The target is an AMP-binding enzyme C-terminal domain-containing protein.

Target sequence: MIISGGENVYSAEVENALAAHPDIAEVAIVGVPDPRWGETPVAVIVPRASTAPTVEELRSWADGRLASYKRPARVVCVSELPRNASGKVEKHLIRDRLGQGGDQL

Starting minibinder sequence: SDEEAILRLYRSASPRSREAILAMFNAYEREQAGEVNVEFFFVRPDGKPPIKMPPSWKEVRRRILQ

Every structure and every change in binding that follows is a computational prediction, unconfirmed by measurement.

## Candidate 1: A23M

The A23M variant's predicted affinity is lower than the starting design's. In the binder's second helix, A23 rests against target P47 and A49. Methionine reaches the same residues, while binder P50 loses touch with target L105. The longer side chain apparently adds bulk without finding new partners, and the start remains our working design.

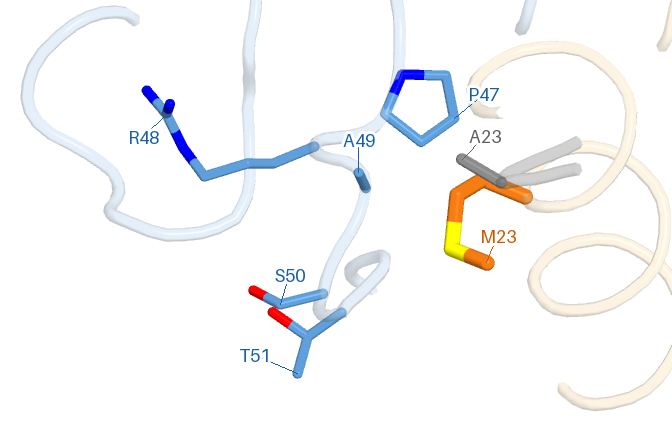
A23M near target P47, A49 and S50, with the old side chain gray, the new one orange and target residues blue. In every panel, a dashed line is a polar contact in that particular model; the text goes by what most predictions agree on, which may be fewer bonds.

## Candidate 2: E31A

With E31A, the binder is expected to track the working design closely. This helix glutamate lies against target T54 and hydrogen-bonds to the backbone of V55, whereas alanine makes no lasting contact. Those interactions seem dispensable, but with nothing gained, E31 stays.

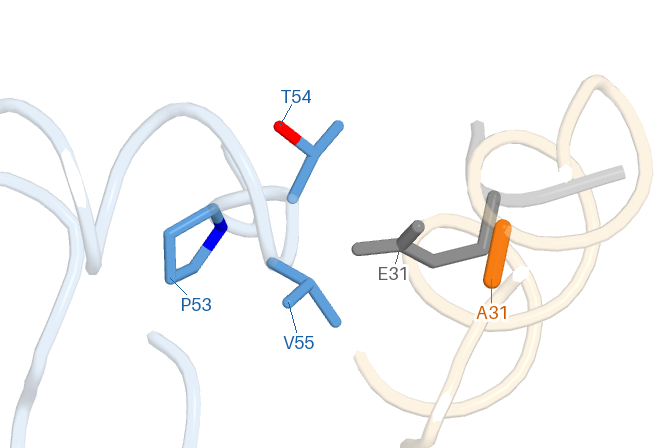
E31A beside target P53, T54 and V55.

## Candidate 3: A27S

In the prediction, A27S appears to boost binding. Alanine, in the second helix, touches target P47; serine instead hydrogen-bonds to target T51 and the backbone of A52. Other contacts shift too, but plausibly the small hydroxyl helps by satisfying polar groups on this target loop. We carry A27S forward.

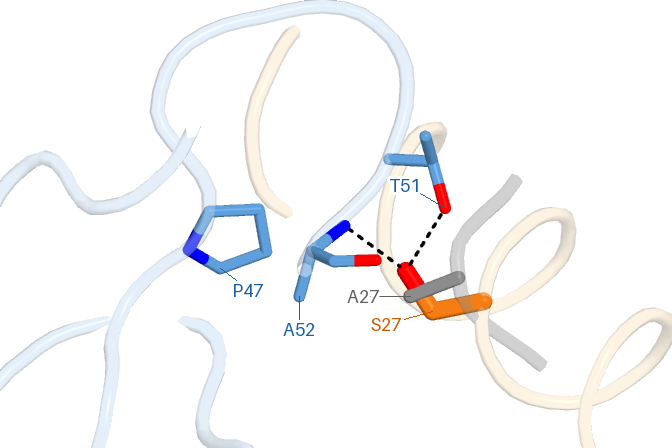
A27S with target P47, T51 and A52.

## Candidate 4: M24D and E35R

Together, M24D and E35R are predicted to impair binding severely. Binder M24 sits in the helix against target C77, V78 and S79, while the loop residue E35 has no stable partner. The variant cannot be placed reliably, so we have no new contacts to read. Burying a charge at position 24 is a likely problem, though we cannot separate the two mutations.

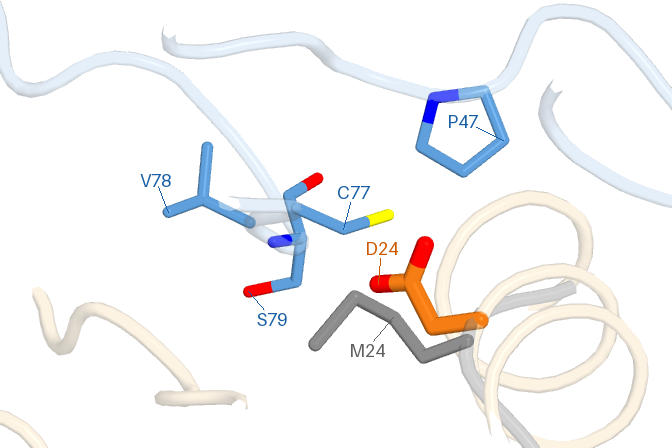
M24D, overlaid on the earlier design's pose, near target C77, V78 and S79.

## Candidate 5: M24Q

For M24Q, the computed consequence is a large loss of binding. Glutamine keeps methionine's neighbors and even adds a hydrogen bond to the backbone of target C77. Elsewhere, though, the binder loses contacts with target S50 and R97. This patch seems to prefer a nonpolar side chain, and M24 stays.

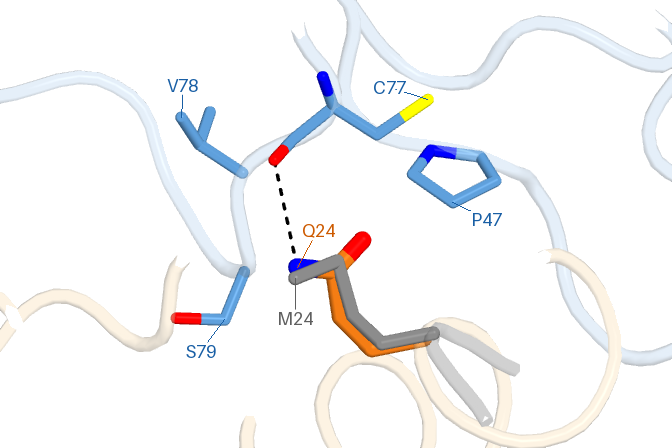
M24Q against target C77, V78 and S79.

## Candidate 6: V38F

The V38F variant's modelled affinity falls below the working design's. In this binder loop, valine touches target V55 and V75, and phenylalanine adds T54 and C77. Notice that wider contact doesn't guarantee a better outcome. Perhaps the rigid ring fits awkwardly so close to the binder's strand.

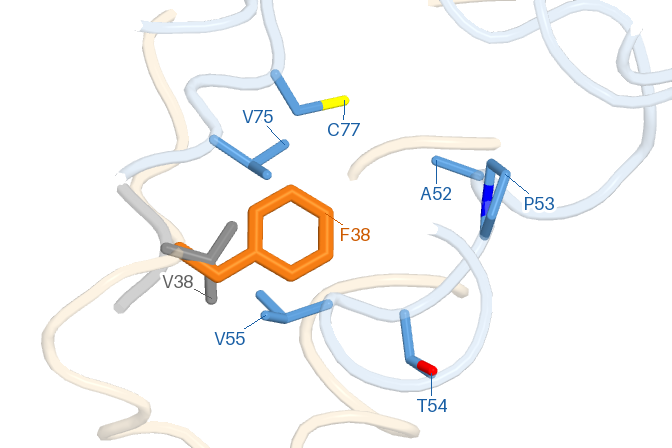
V38F among target T54, V55, V75 and C77.

## Candidate 7: F40L

With F40L, predicted binding stays about level. Either side chain reaches from the binder's strand to target C77, and elsewhere a new salt bridge from binder R16 to target E26 accompanies losses at binder R30. The aromatic ring looks unnecessary, but the working design keeps F40.

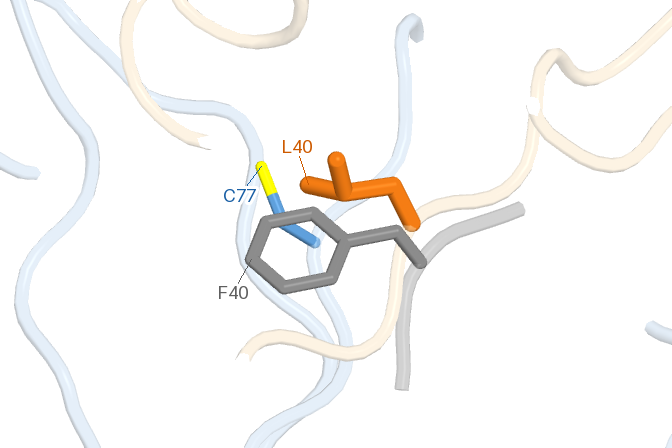
F40L next to target C77.

## Candidate 8: F42L

By the calculation, F42L appears to compromise binding badly. Both residues, just past the binder's strand, only graze target S79. Binder R30 does lose its hold on target T51, but the direct contacts don't explain so large a drop. F42 may support the binder's own fold.

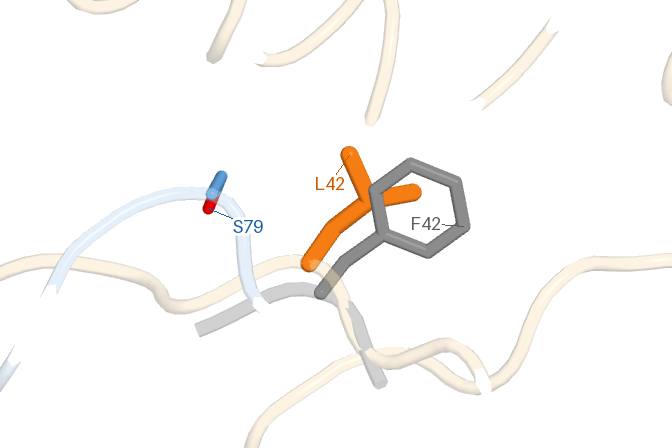
F42L near target S79.

## Candidate 9: F41L

F41L is predicted to improve binding. On the binder's strand, phenylalanine lies against target V76. Leucine keeps that contact and also reaches I94 and R97 on a target helix, retaining the backbone hydrogen bond with C77 while losing the one with S79. Its branched shape probably fits better between the target's strand and helix. F41L joins A27S in the working design.

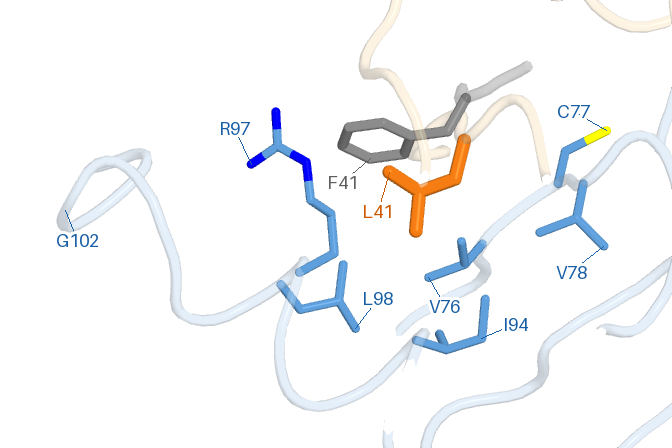
F41L with target V76, C77, I94 and R97.

## Candidate 10: L41A and P50I

For L41A with P50I, the computed result is a loss. Alanine preserves the backbone pairing with target C77 but gives up V76, I94 and R97. In the binder's loop, isoleucine touches target R97 and L105 but lacks proline's backbone hydrogen bond to R97. Either change could be responsible, and neither is kept.

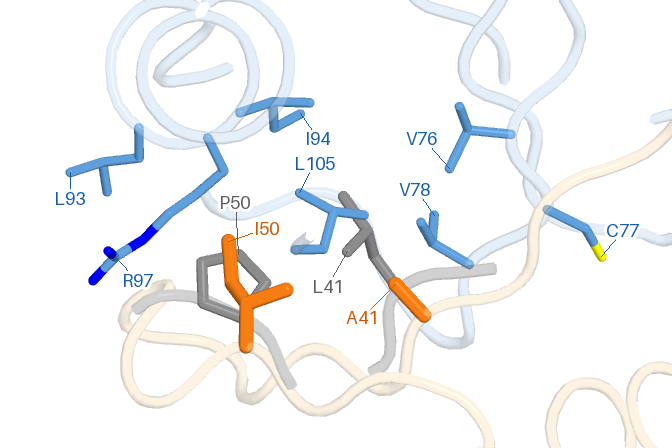
L41A and P50I with target V76, I94, R97 and L105.

## Candidate 11: N37D and V38L

The variant carrying N37D and V38L has higher predicted affinity than the working design. In the binder's loop, position 37 still only brushes target V55 and V75, and position 38 still leans on T54 and V75, so the contacts don't explain the gain. Leucine may fill the space better, or aspartate may favor the loop's shape. Both go forward, with the credit unresolved.

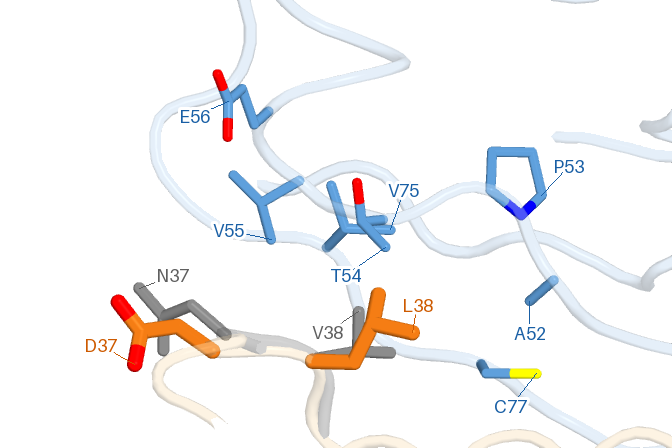
N37D and V38L near target T54, V55 and V75.

## Candidate 12: S27A and K52P

With S27A and K52P, the binder is expected to fall far short of the working design. Alanine removes the hydrogen bond to the backbone of target A52. The binder's loop lysine rests against target R97 despite their like charges, and proline nearly abandons that contact. Binder P50 also loses its hydrogen bond to R97, and binder L41 leaves target I94, suggesting disruption on both sides of the interface.

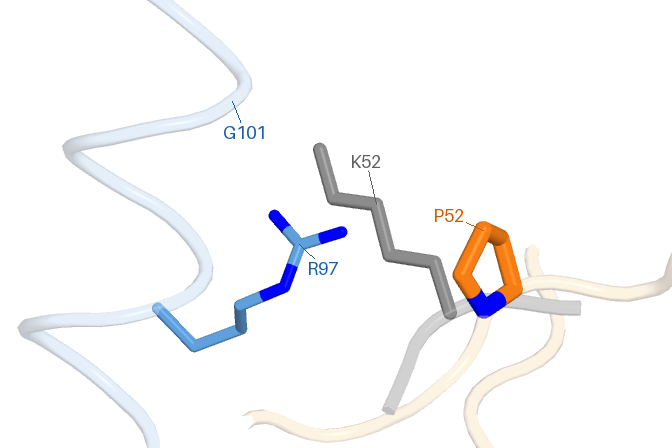
K52P near target R97 and G101.

## Candidate 13: S27A

On its own, S27A appears to weaken modelled binding. Serine's hydrogen bond to the backbone of target A52 gives way to a glancing contact, which supports the hydroxyl's value. The drop is smaller than in the previous candidate, so K52P probably carries its own cost. S27 stays.

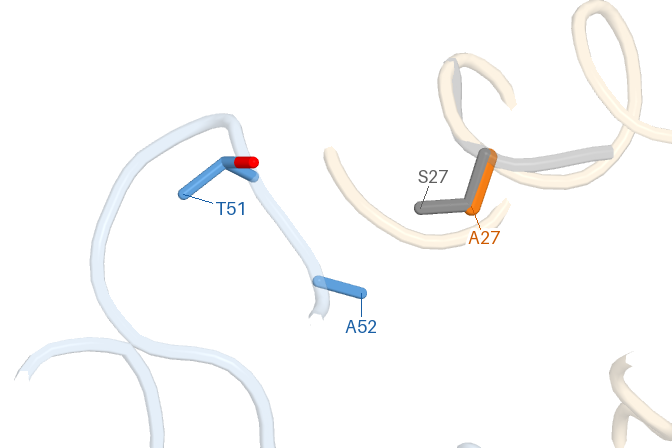
S27A beside target T51 and A52.

## Candidate 14: L38F and P50V

L38F and P50V together are predicted to impair binding sharply. Phenylalanine adds target A52 and C77 to leucine's partners. Valine still touches target R97 but loses the backbone hydrogen bond, and binder L41 slips off target I94. This echoes the earlier ring at position 38, although the pair doesn't tell us each mutation's share.

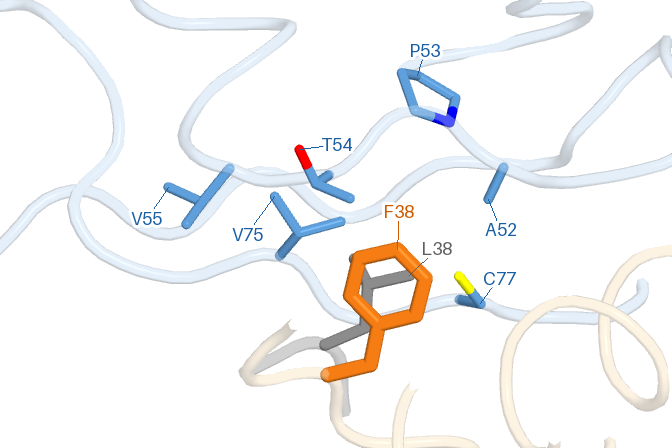
L38F among target A52, T54, V75 and C77.

## Candidate 15: G47T

For G47T, the computed outcome is a large loss. This binder loop glycine hardly meets target L93, and the variant has no trustworthy placement, so contacts offer no explanation. Glycine allows backbone angles that threonine resists, and the loop may need them.

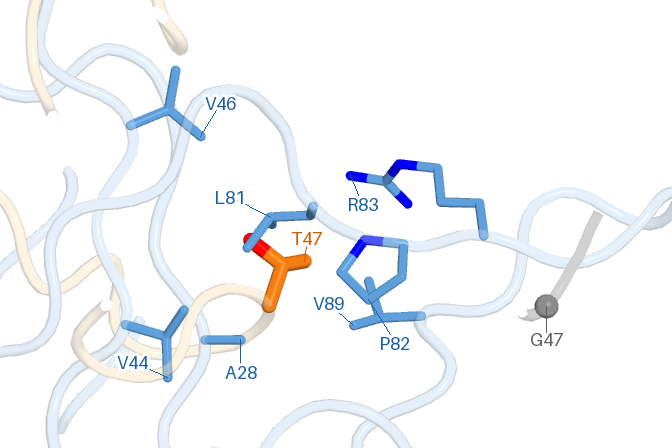
G47T, overlaid on the earlier design's pose, with target L81, P82, R83 and V89.

## Candidate 16: D37I

The D37I variant's predicted affinity is lower than the working design's. Aspartate skims target V55 and V75, and isoleucine only V55. Meanwhile binder L38 shifts from target T54 to V55, and binder R30 loses its hydrogen bond to target T51. The effect may be indirect, through the loop's shape, and D37 stays.

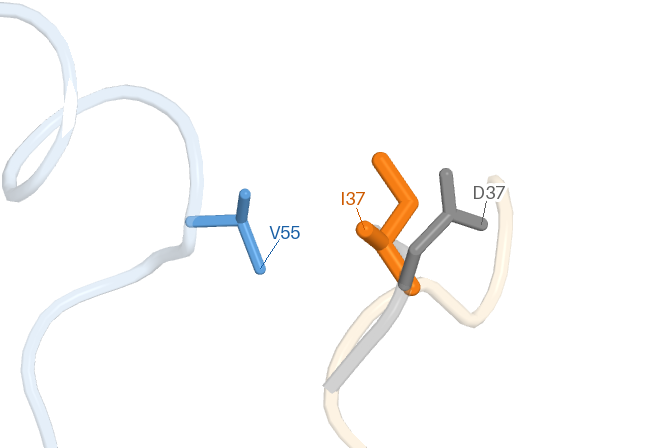
D37I near target V55.

## What this target wants

The best design is candidate 11, which carries A27S, N37D, V38L and F41L. It is predicted to bind far better than the start, with a confidently modelled interface.

Final sequence: SDEEAILRLYRSASPRSREAILAMFNSYEREQAGEVDLEFLFVRPDGKPPIKMPPSWKEVRRRILQ

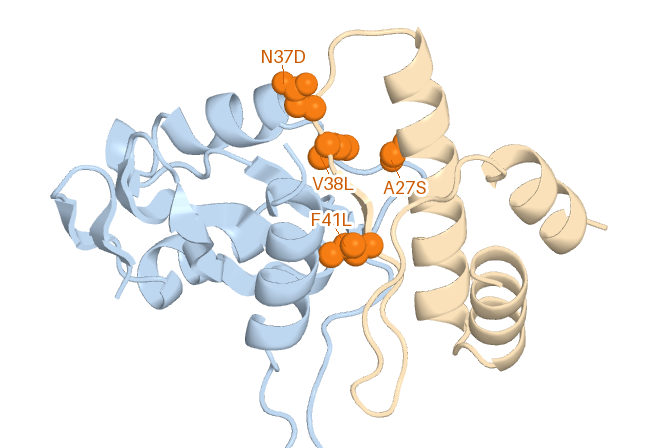
The final complex, with the target pale blue, the binder pale orange and side chains that differ from the start as orange spheres.

So what should we take away? The predictions favor a binder strand, positions 39 to 41, that pairs backbone to backbone with target V75 and C77, while binder E39 forms a salt bridge to target R74. Leucine is preferred at 41, where it reaches target V76, I94 and R97, and either phenylalanine or leucine serves at 40.

Along the binder's helix, they favor a small residue at 23, nonpolar methionine at 24, and serine at 27 to bond with the backbone of target A52. In the binder's loops, they favor aspartate at 37 together with leucine at 38, and keeping P50 and K52 against target R97, though those two are changed only alongside other mutations.

They disfavor polar replacements at binder position 24, isoleucine at 37 and phenylalanine at 38. They also favor keeping F42 and G47, which scarcely meet the target, yet whose replacements here bring large predicted losses.